Recognition of a Bacteroidota HNH endonuclease by a nanobody

The surface this nanobody covers, on an HNH endonuclease from Bacteroidota, combines a helical region of hydrophobic and basic side chains with a neighboring strand and loops. All structures and binding outcomes described here are computational predictions, untested by experiment.

Target sequence: MNTKVYYGEKLFDPRWIAKRKHILNRDQFKCVHCKRSEVKLHVHHRQYHIIKRLNVHADPWDYADNLLITLCESCHSKGHRLYEVPIKYI

Starting nanobody: QVQLVESGGGLVQAGGSLRLSCAASGYTSDIYLMGWFRQAPGKEREGVAAMYIEDGGTLYADSVKGRFTISRDKGKNTVYLQMDSLKPEDTATYYCAAFIFDSRREPYWQWGQGTQVTVSS

Here is the predicted structure of the unmutated complex.
Amino acid sequence: MNTKVYYGEKLFDPRWIAKRKHILNRDQFKCVHCKRSEVKLHVHHRQYHIIKRLNVHADPWDYADNLLITLCESCHSKGHRLYEVPIKYI
Amino acid sequence: QVQLVESGGGLVQAGGSLRLSCAASGYTSDIYLMGWFRQAPGKEREGVAAMYIEDGGTLYADSVKGRFTISRDKGKNTVYLQMDSLKPEDTATYYCAAFIFDSRREPYWQWGQGTQVTVSS
Repeated sequence: MNTKVYYGEKLFDPRWIAKRKHILNRDQFKCVHCKRSEVKLHVHHRQYHIIKRLNVHADPWDYADNLLITLCESCHSKGHRLYEVPIKYI
Repeated sequence: QVQLVESGGGLVQAGGSLRLSCAASGYTSDIYLMGWFRQAPGKEREGVAAMYIEDGGTLYADSVKGRFTISRDKGKNTVYLQMDSLKPEDTATYYCAAFIFDSRREPYWQWGQGTQVTVSS
């Protein structure tokens, strides 16, 4: 069973919107798994970070680029059903 | 430089529905994302729903997921918010919003004038 992290209002933050656009451009607006374009896309965190001192999740934009990937809706949903996203304490 | 015109607000009973619309005009090529924020008296303005123009991605506040649906008129810069199963807690001024992404300056949200949605119990 996958643990889902909710970023809430942070998804409306200009910093997340800009980061998402950056990752989409890197991935050429294609799902990195199935290579489809012109479908609904998600920018997916490959791991979640918890800041030890504060015991809170890192902001969604404060991740190295290689920890984010572009997935289509079906590949995104399949990944969450089949695998837990790992948690790293930083 | 971008003009946003909202319509569709009003008074509705709990459990009812409303449909908001927002038309964008002016320098619409700078719009990366369109959607809605809302503000209830004594509360901060909060994001409700938005749609990414280029890739069709959507986002929703957790409090409205499954009840509200954002959609877009193909070929026009018009977005709609279908609000179903309305609750008194949804009472707020709803602002159409456009996220302006101009590579020469900081990106920002621009808002319309707002339309009142009142949900009575």

Residues are numbered sequentially along each chain, not by an antibody scheme. Each variant is compared with the parent, the best design up to that point.

1. G57N adds a side chain in the nanobody's CDR2, where Gly57 only grazes target Arg20, Lys40 and Leu41. The substitution is expected to improve binding. Asn57 lies against Lys40 and hydrogen-bonds to the Leu41 backbone, probably anchoring CDR2 to the target strand. This seems to outweigh the loss of the binder's Asp55 salt bridge to Arg20 and Thr58 hydrogen bond to Lys40. The variant becomes the parent.

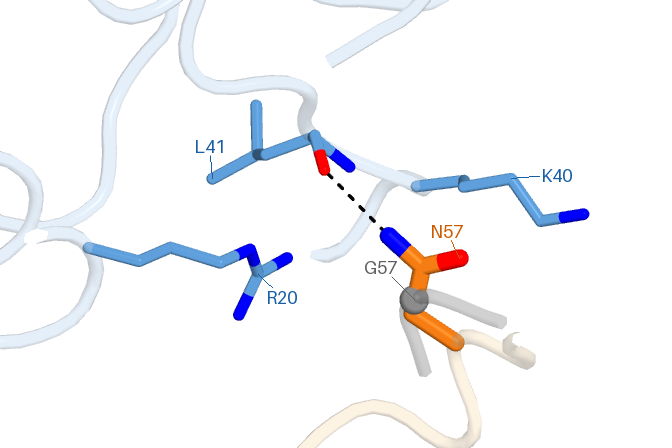
G57N beside target Arg20, Lys40 and Leu41, with the old side chain gray, the new one orange and target residues blue. The close-ups each come from a single predicted structure, whose polar contacts are dashed; some don't hold up in repeat predictions, and the text doesn't count them.

2. Y32D/N57D/L59I/F99L spans all three CDRs. In the parent, Tyr32 touches target Ile17 and Lys21, Asn57 holds Lys40 and Leu41, Leu59 meets Leu11 and Phe12, and Phe99 covers Pro14 and Ile17. With these substitutions, predicted affinity falls. Asp32 and Asp57 form salt bridges with Lys21 and Arg20, and Ile59 keeps leucine's partners. However, the bond to the Leu41 backbone disappears, Leu99 misses Pro14, and binder Trp109 loses its hold on Phe12 and Pro14. The new charge pairs apparently cannot compensate.

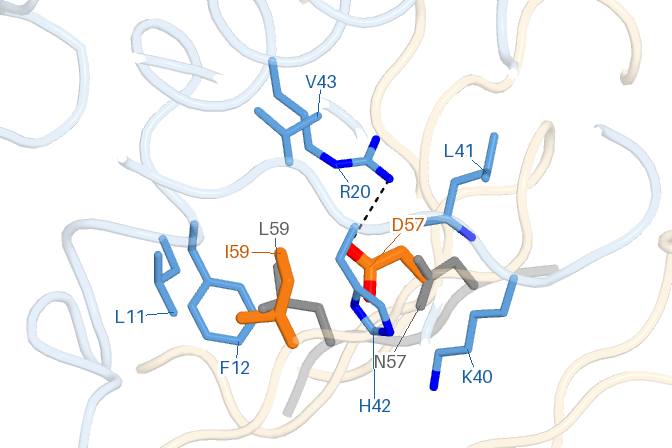
N57D and L59I with target Leu11, Phe12, Arg20 and Lys40 through Val43.

3. E54R reverses the charge of a CDR2 residue that has no stable contact in the parent. The modelled binder appears to bind just as tightly. Arg54 reaches target Phe29, but this peripheral contact seems to add little, and the parent is retained.

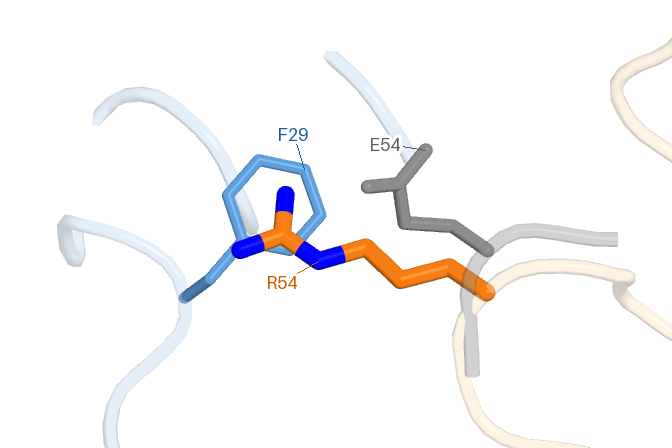
E54R beside target Phe29.

4. Y32K/L33V/L59F/P107V alters Tyr32 and Leu33, which share target Ile17, Leu59 on Leu11 and Phe12, and Pro107, which skims Pro14 and Ala18. The variant is predicted to be far less able to bind. No reliable complex emerges, so contacts cannot explain the result. Repulsion between the new Lys32 and target Lys21 is plausible but is not tested separately.

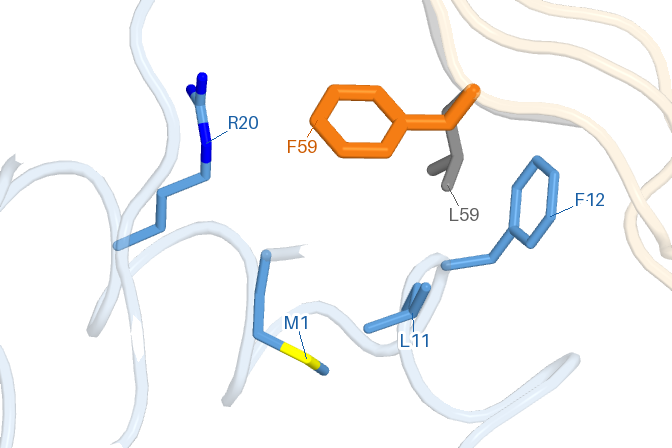
L59F laid onto the parent's pose, with target Met1, Leu11, Phe12 and Arg20.

5. Y32H/L33F/N57H/F99P replaces three residues that touch target Ile17, together with the asparagine bonded to Leu41. Against the parent, the variant is computed to bind more weakly. His32 hydrogen-bonds to Lys21, and Phe33 and Pro99 still touch Ile17. His57 keeps Lys40 but lacks the bond to Leu41, Pro99 misses Pro14, and binder Trp109 loses its bond to the Phe12 backbone. These losses echo variant 2 and may matter in both.

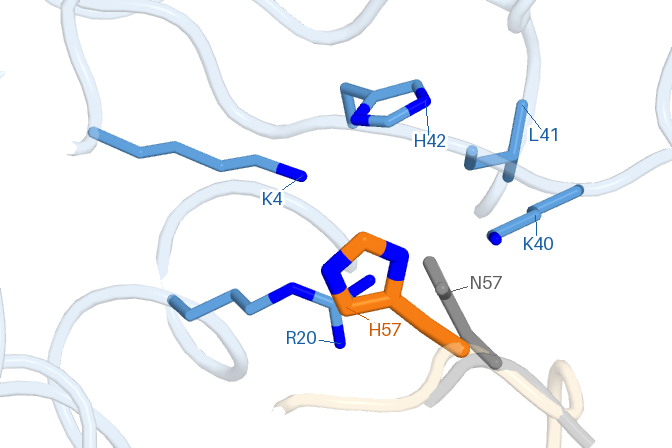
N57H among target Lys4, Arg20, Lys40, Leu41 and His42.

6. P107M puts a long, flexible side chain in CDR3, where proline lightly brushes target Pro14 and Ala18. It is expected to leave binding as it is. Met107 settles against Ala18 and Lys21, while binder Phe101 gives up Ala18, so one contact may simply replace another. The parent stays.

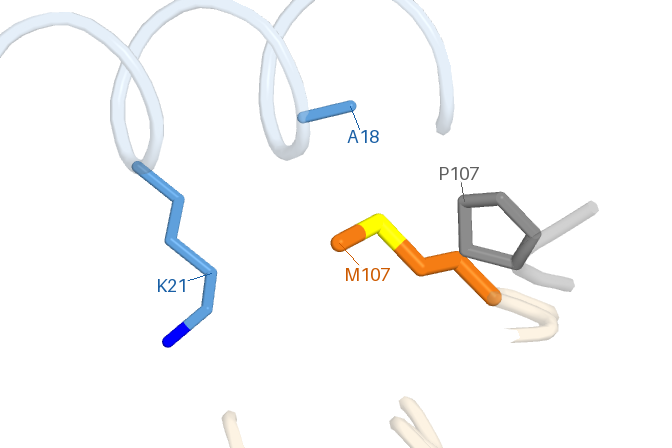
P107M beside target Ala18 and Lys21.

7. Y32D/Y52W/D55H/L59S changes Tyr32 on target Ile17 and Lys21, Tyr52 on Arg20, Asp55 at the fringe of Arg20 and Leu41, and Leu59 on Leu11 and Phe12. Predicted affinity falls sharply. Asp32 pairs with Lys21, Trp52 moves from Arg20 to Ile17 and Lys21, and His55 meets Phe29. Ser59 retains only Leu11. Uncovering the hydrophobic Phe12 is a likely cost, though the four effects cannot be separated.

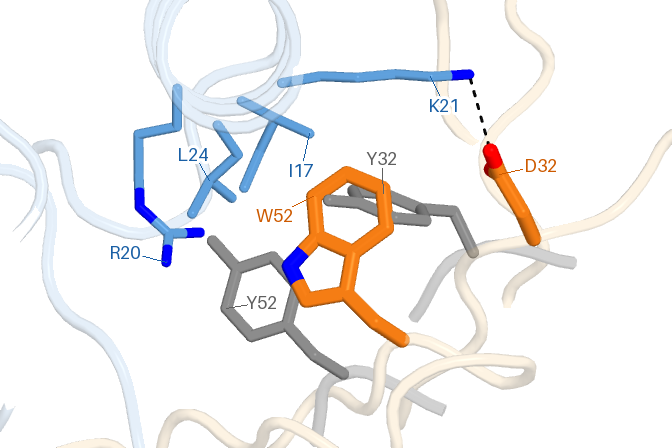
Y52W and Y32D with target Ile17, Arg20, Lys21 and Leu24.

8. L59Y exchanges the CDR2 leucine resting on target Leu11 and Phe12 for an aromatic residue. The binder appears, in the model, to hold the target as tightly as before. Tyr59 preserves both contacts and adds a hydrogen bond to the Leu11 backbone. Covering this hydrophobic pair seems to count for more than the extra bond, and leucine is kept.

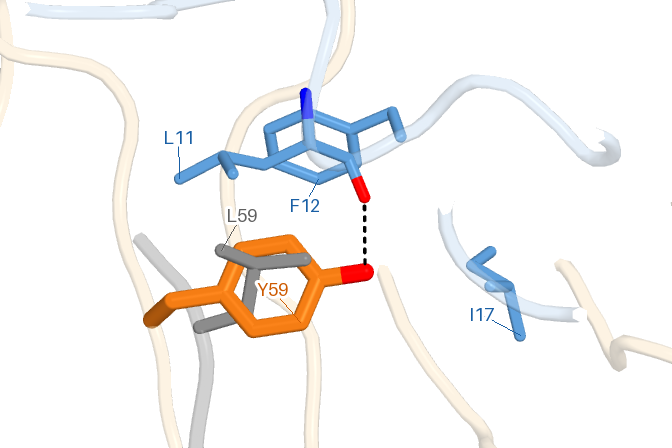
L59Y with target Leu11, Phe12 and Ile17.

9. Y52W, now alone, enlarges the CDR2 ring that lies against target Arg20. The variant is predicted to be just as able to bind. Trp52 stays on Arg20, as suits an aromatic face beside a cation, although binder Asn57 loses its bond to Leu41. That bond is therefore not indispensable, and Y52W by itself does not explain variant 7. The parent is unchanged.

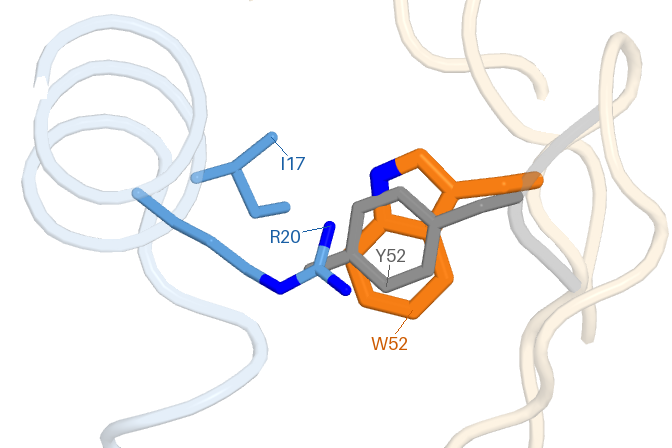
Y52W beside target Ile17 and Arg20.

10. Y32F/Y52F/N57G/E106P removes the hydroxyls from the tyrosines on target Ile17, Lys21 and Arg20, strips the side chain that engages Lys40 and Leu41, and replaces the noncontacting Glu106 in CDR3. Relative to the parent, computed binding is much weaker. The complex is too uncertain for its contacts to be read. Restoring Gly57 undoes the earlier gain, but the starting design docks with glycine there, so the other substitutions probably contribute.

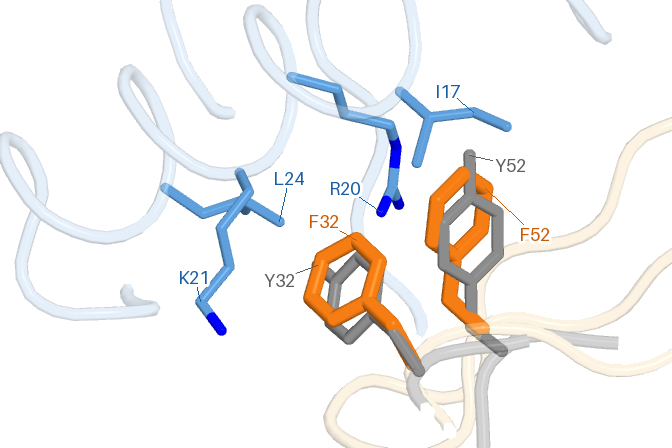
Y32F and Y52F with target Ile17, Arg20, Lys21 and Leu24.

11. L33V shortens a CDR1 side chain that rests on target Ile17. Binding is expected to stay about the same. Val33 makes only slight contact with Ile17, while binder Asp55 regains its salt bridge to Arg20 and framework Asp62 hydrogen-bonds to target Tyr6. A smaller hydrophobic residue seems sufficient here, but it offers no advantage and is not adopted.

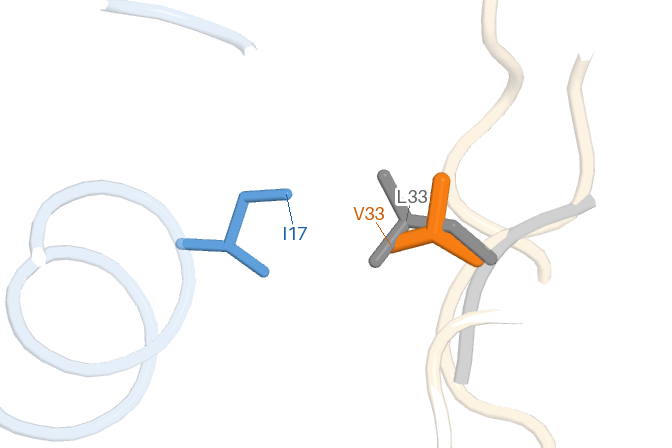
L33V beside target Ile17.

12. Y52R puts a positive charge in place of the ring on target Arg20. Predicted affinity drops steeply, and no dependable binding arrangement is found. Since tryptophan is tolerated here, the likely cause is the loss of an aromatic face combined with repulsion between the two arginines.

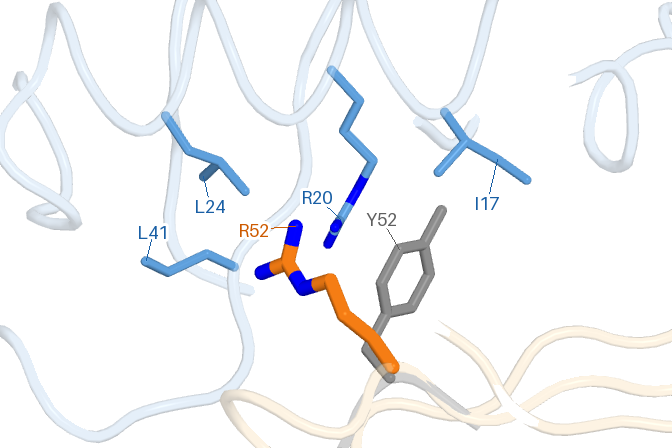
Y52R laid onto the parent's pose, with target Ile17, Arg20, Leu24 and Leu41.

13. L33S makes the residue on target Ile17 small and polar. The modelled binder appears to bind less tightly. Ser33 has no lasting contact, and neither binder Tyr52 reaching Ile17 nor the return of the Asp55 salt bridge makes up for it. Taken with valine's tolerance, this suggests that position 33 needs some nonpolar bulk.

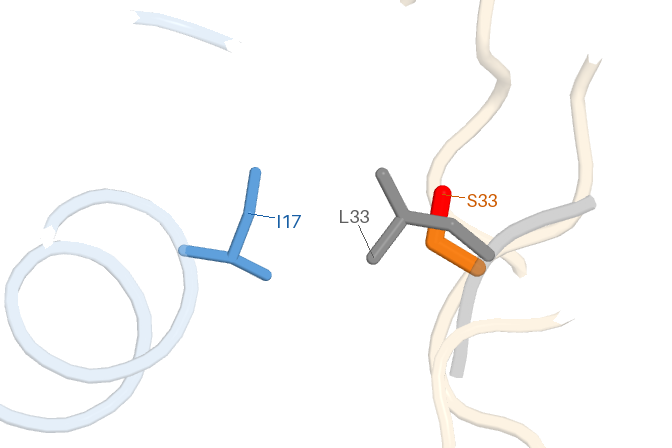
L33S beside target Ile17.

14. D30S/E54R/D55Y/W109F changes Asp30 and Glu54, neither in steady contact, and Asp55, which barely reaches target Arg20 and Leu41. It also replaces Trp109 of CDR3, which covers Pro14 and Ile17 and bonds to the Phe12 backbone. The variant is predicted to be better able to bind. Tyr55 lies along Glu38, Val39, Lys40 and Leu41, Arg54 meets Phe29, and Ser30 stays free. Phe109 keeps Pro14 and Ile17 without the hydrogen bond, and binder Tyr32 gains a bond to Arg20. E54R alone is neutral, so the broad Tyr55 contact is an attractive explanation, though an unproven one. All four substitutions pass into the new parent.

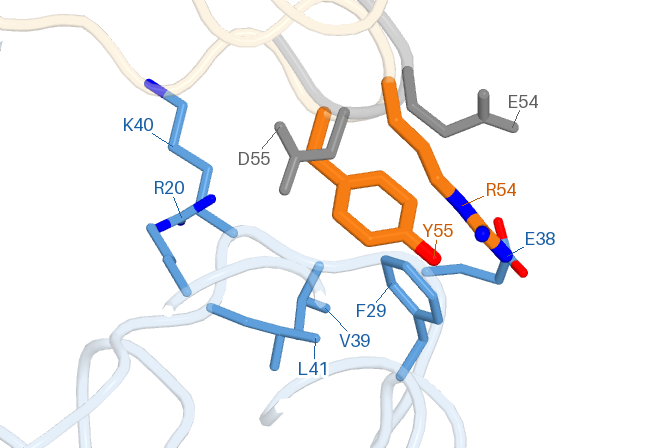
D55Y and E54R with target Arg20, Phe29 and Glu38 through Leu41.

15. L33M/Y55H/L59F/F109M alters Leu33 on target Ile17, Tyr55 along Glu38 to Leu41, Leu59 on Leu11 and Phe12, and Phe109 on Pro14 and Ile17. Beside its parent, this variant is computed to bind far more weakly. Met33 and Phe59 keep the same partners. His55, however, leaves the tyrosine's site for Phe29 and the Ser37 backbone, and Met109 hardly reaches Pro14. Losing aromatic coverage in two separate places is the probable cause.

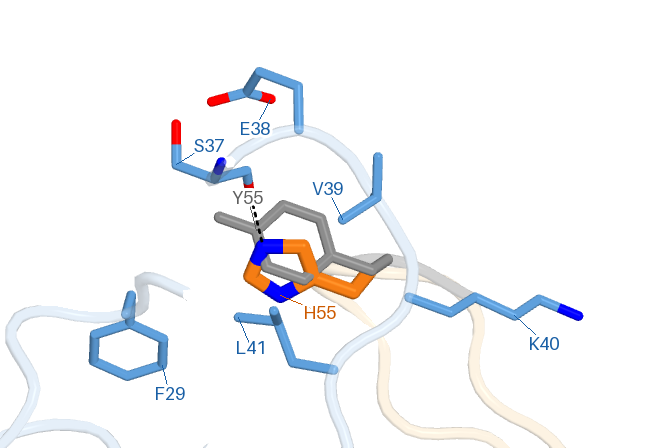
Y55H with target Phe29 and Ser37 through Leu41.

16. T28I/Y32D/I100V/R104S replaces Tyr32, which now touches target Ile17 and Lys21 and bonds to Arg20, along with Thr28 in CDR1 and Ile100 and Arg104 in CDR3, none of which contacts the target steadily. The combination is expected to improve binding. Asp32 forms a salt bridge with Lys21, and the other three remain out of contact. The same bridge occurs in the poorer variants 2 and 7, so it may pay only when the rest of the interface is preserved. Removing Arg104 could also help on this basic surface, but no single substitution can be credited. The variant is carried forward.

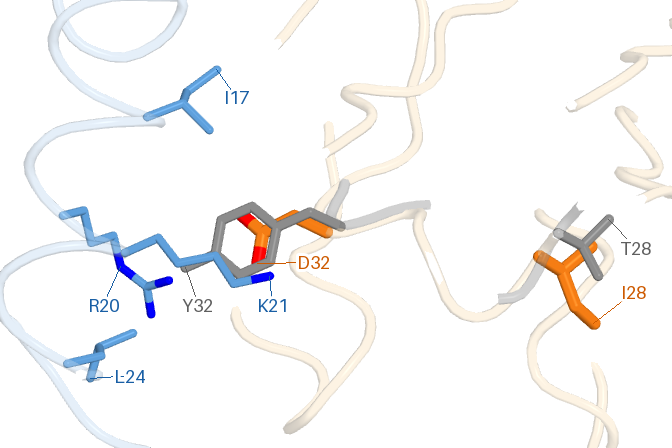
Y32D and T28I with target Ile17, Arg20, Lys21 and Leu24.

Variant 16 is the best design overall, with a confidently modelled interface and predicted binding far better than at the start. It carries T28I/D30S/Y32D/E54R/D55Y/G57N/I100V/R104S/W109F.

Final nanobody: QVQLVESGGGLVQAGGSLRLSCAASGYISSIDLMGWFRQAPGKEREGVAAMYIRYGNTLYADSVKGRFTISRDKGKNTVYLQMDSLKPEDTATYYCAAFVFDSSREPYFQWGQGTQVTVSS

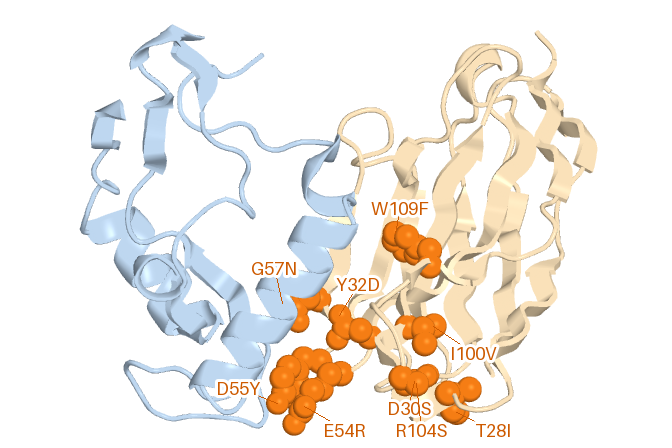
The final complex, with the target pale blue, the binder pale orange and the side chains that differ from the start as orange spheres.

The predictions favor a binder that covers the target's hydrophobic helical face. Binder Phe99, Phe101 and an aromatic residue at 109 spread over target Pro14, Ile17 and Ala18, supported by leucine or valine at 33. Framework Phe37 meets target Phe12, and leucine or tyrosine at 59 covers both Leu11 and Phe12. Along the target's basic edge, the favored residues are tyrosine or tryptophan at 52 against Arg20 and, with the other contacts intact, aspartate at 32 opposite Lys21. The segment from Glu38 to Leu41 is best served by the binder's Tyr55 and Asn57.

The clearest things to avoid are arginine at 52 and serine at 33, each unfavorable alone. Lysine at 32, histidine at 55, serine at 59 and nonaromatic residues at 99 or 109 are suspect, but appear only in combinations. Added salt bridges and peripheral contacts do not reliably raise predicted affinity, especially when hydrophobic coverage is lost.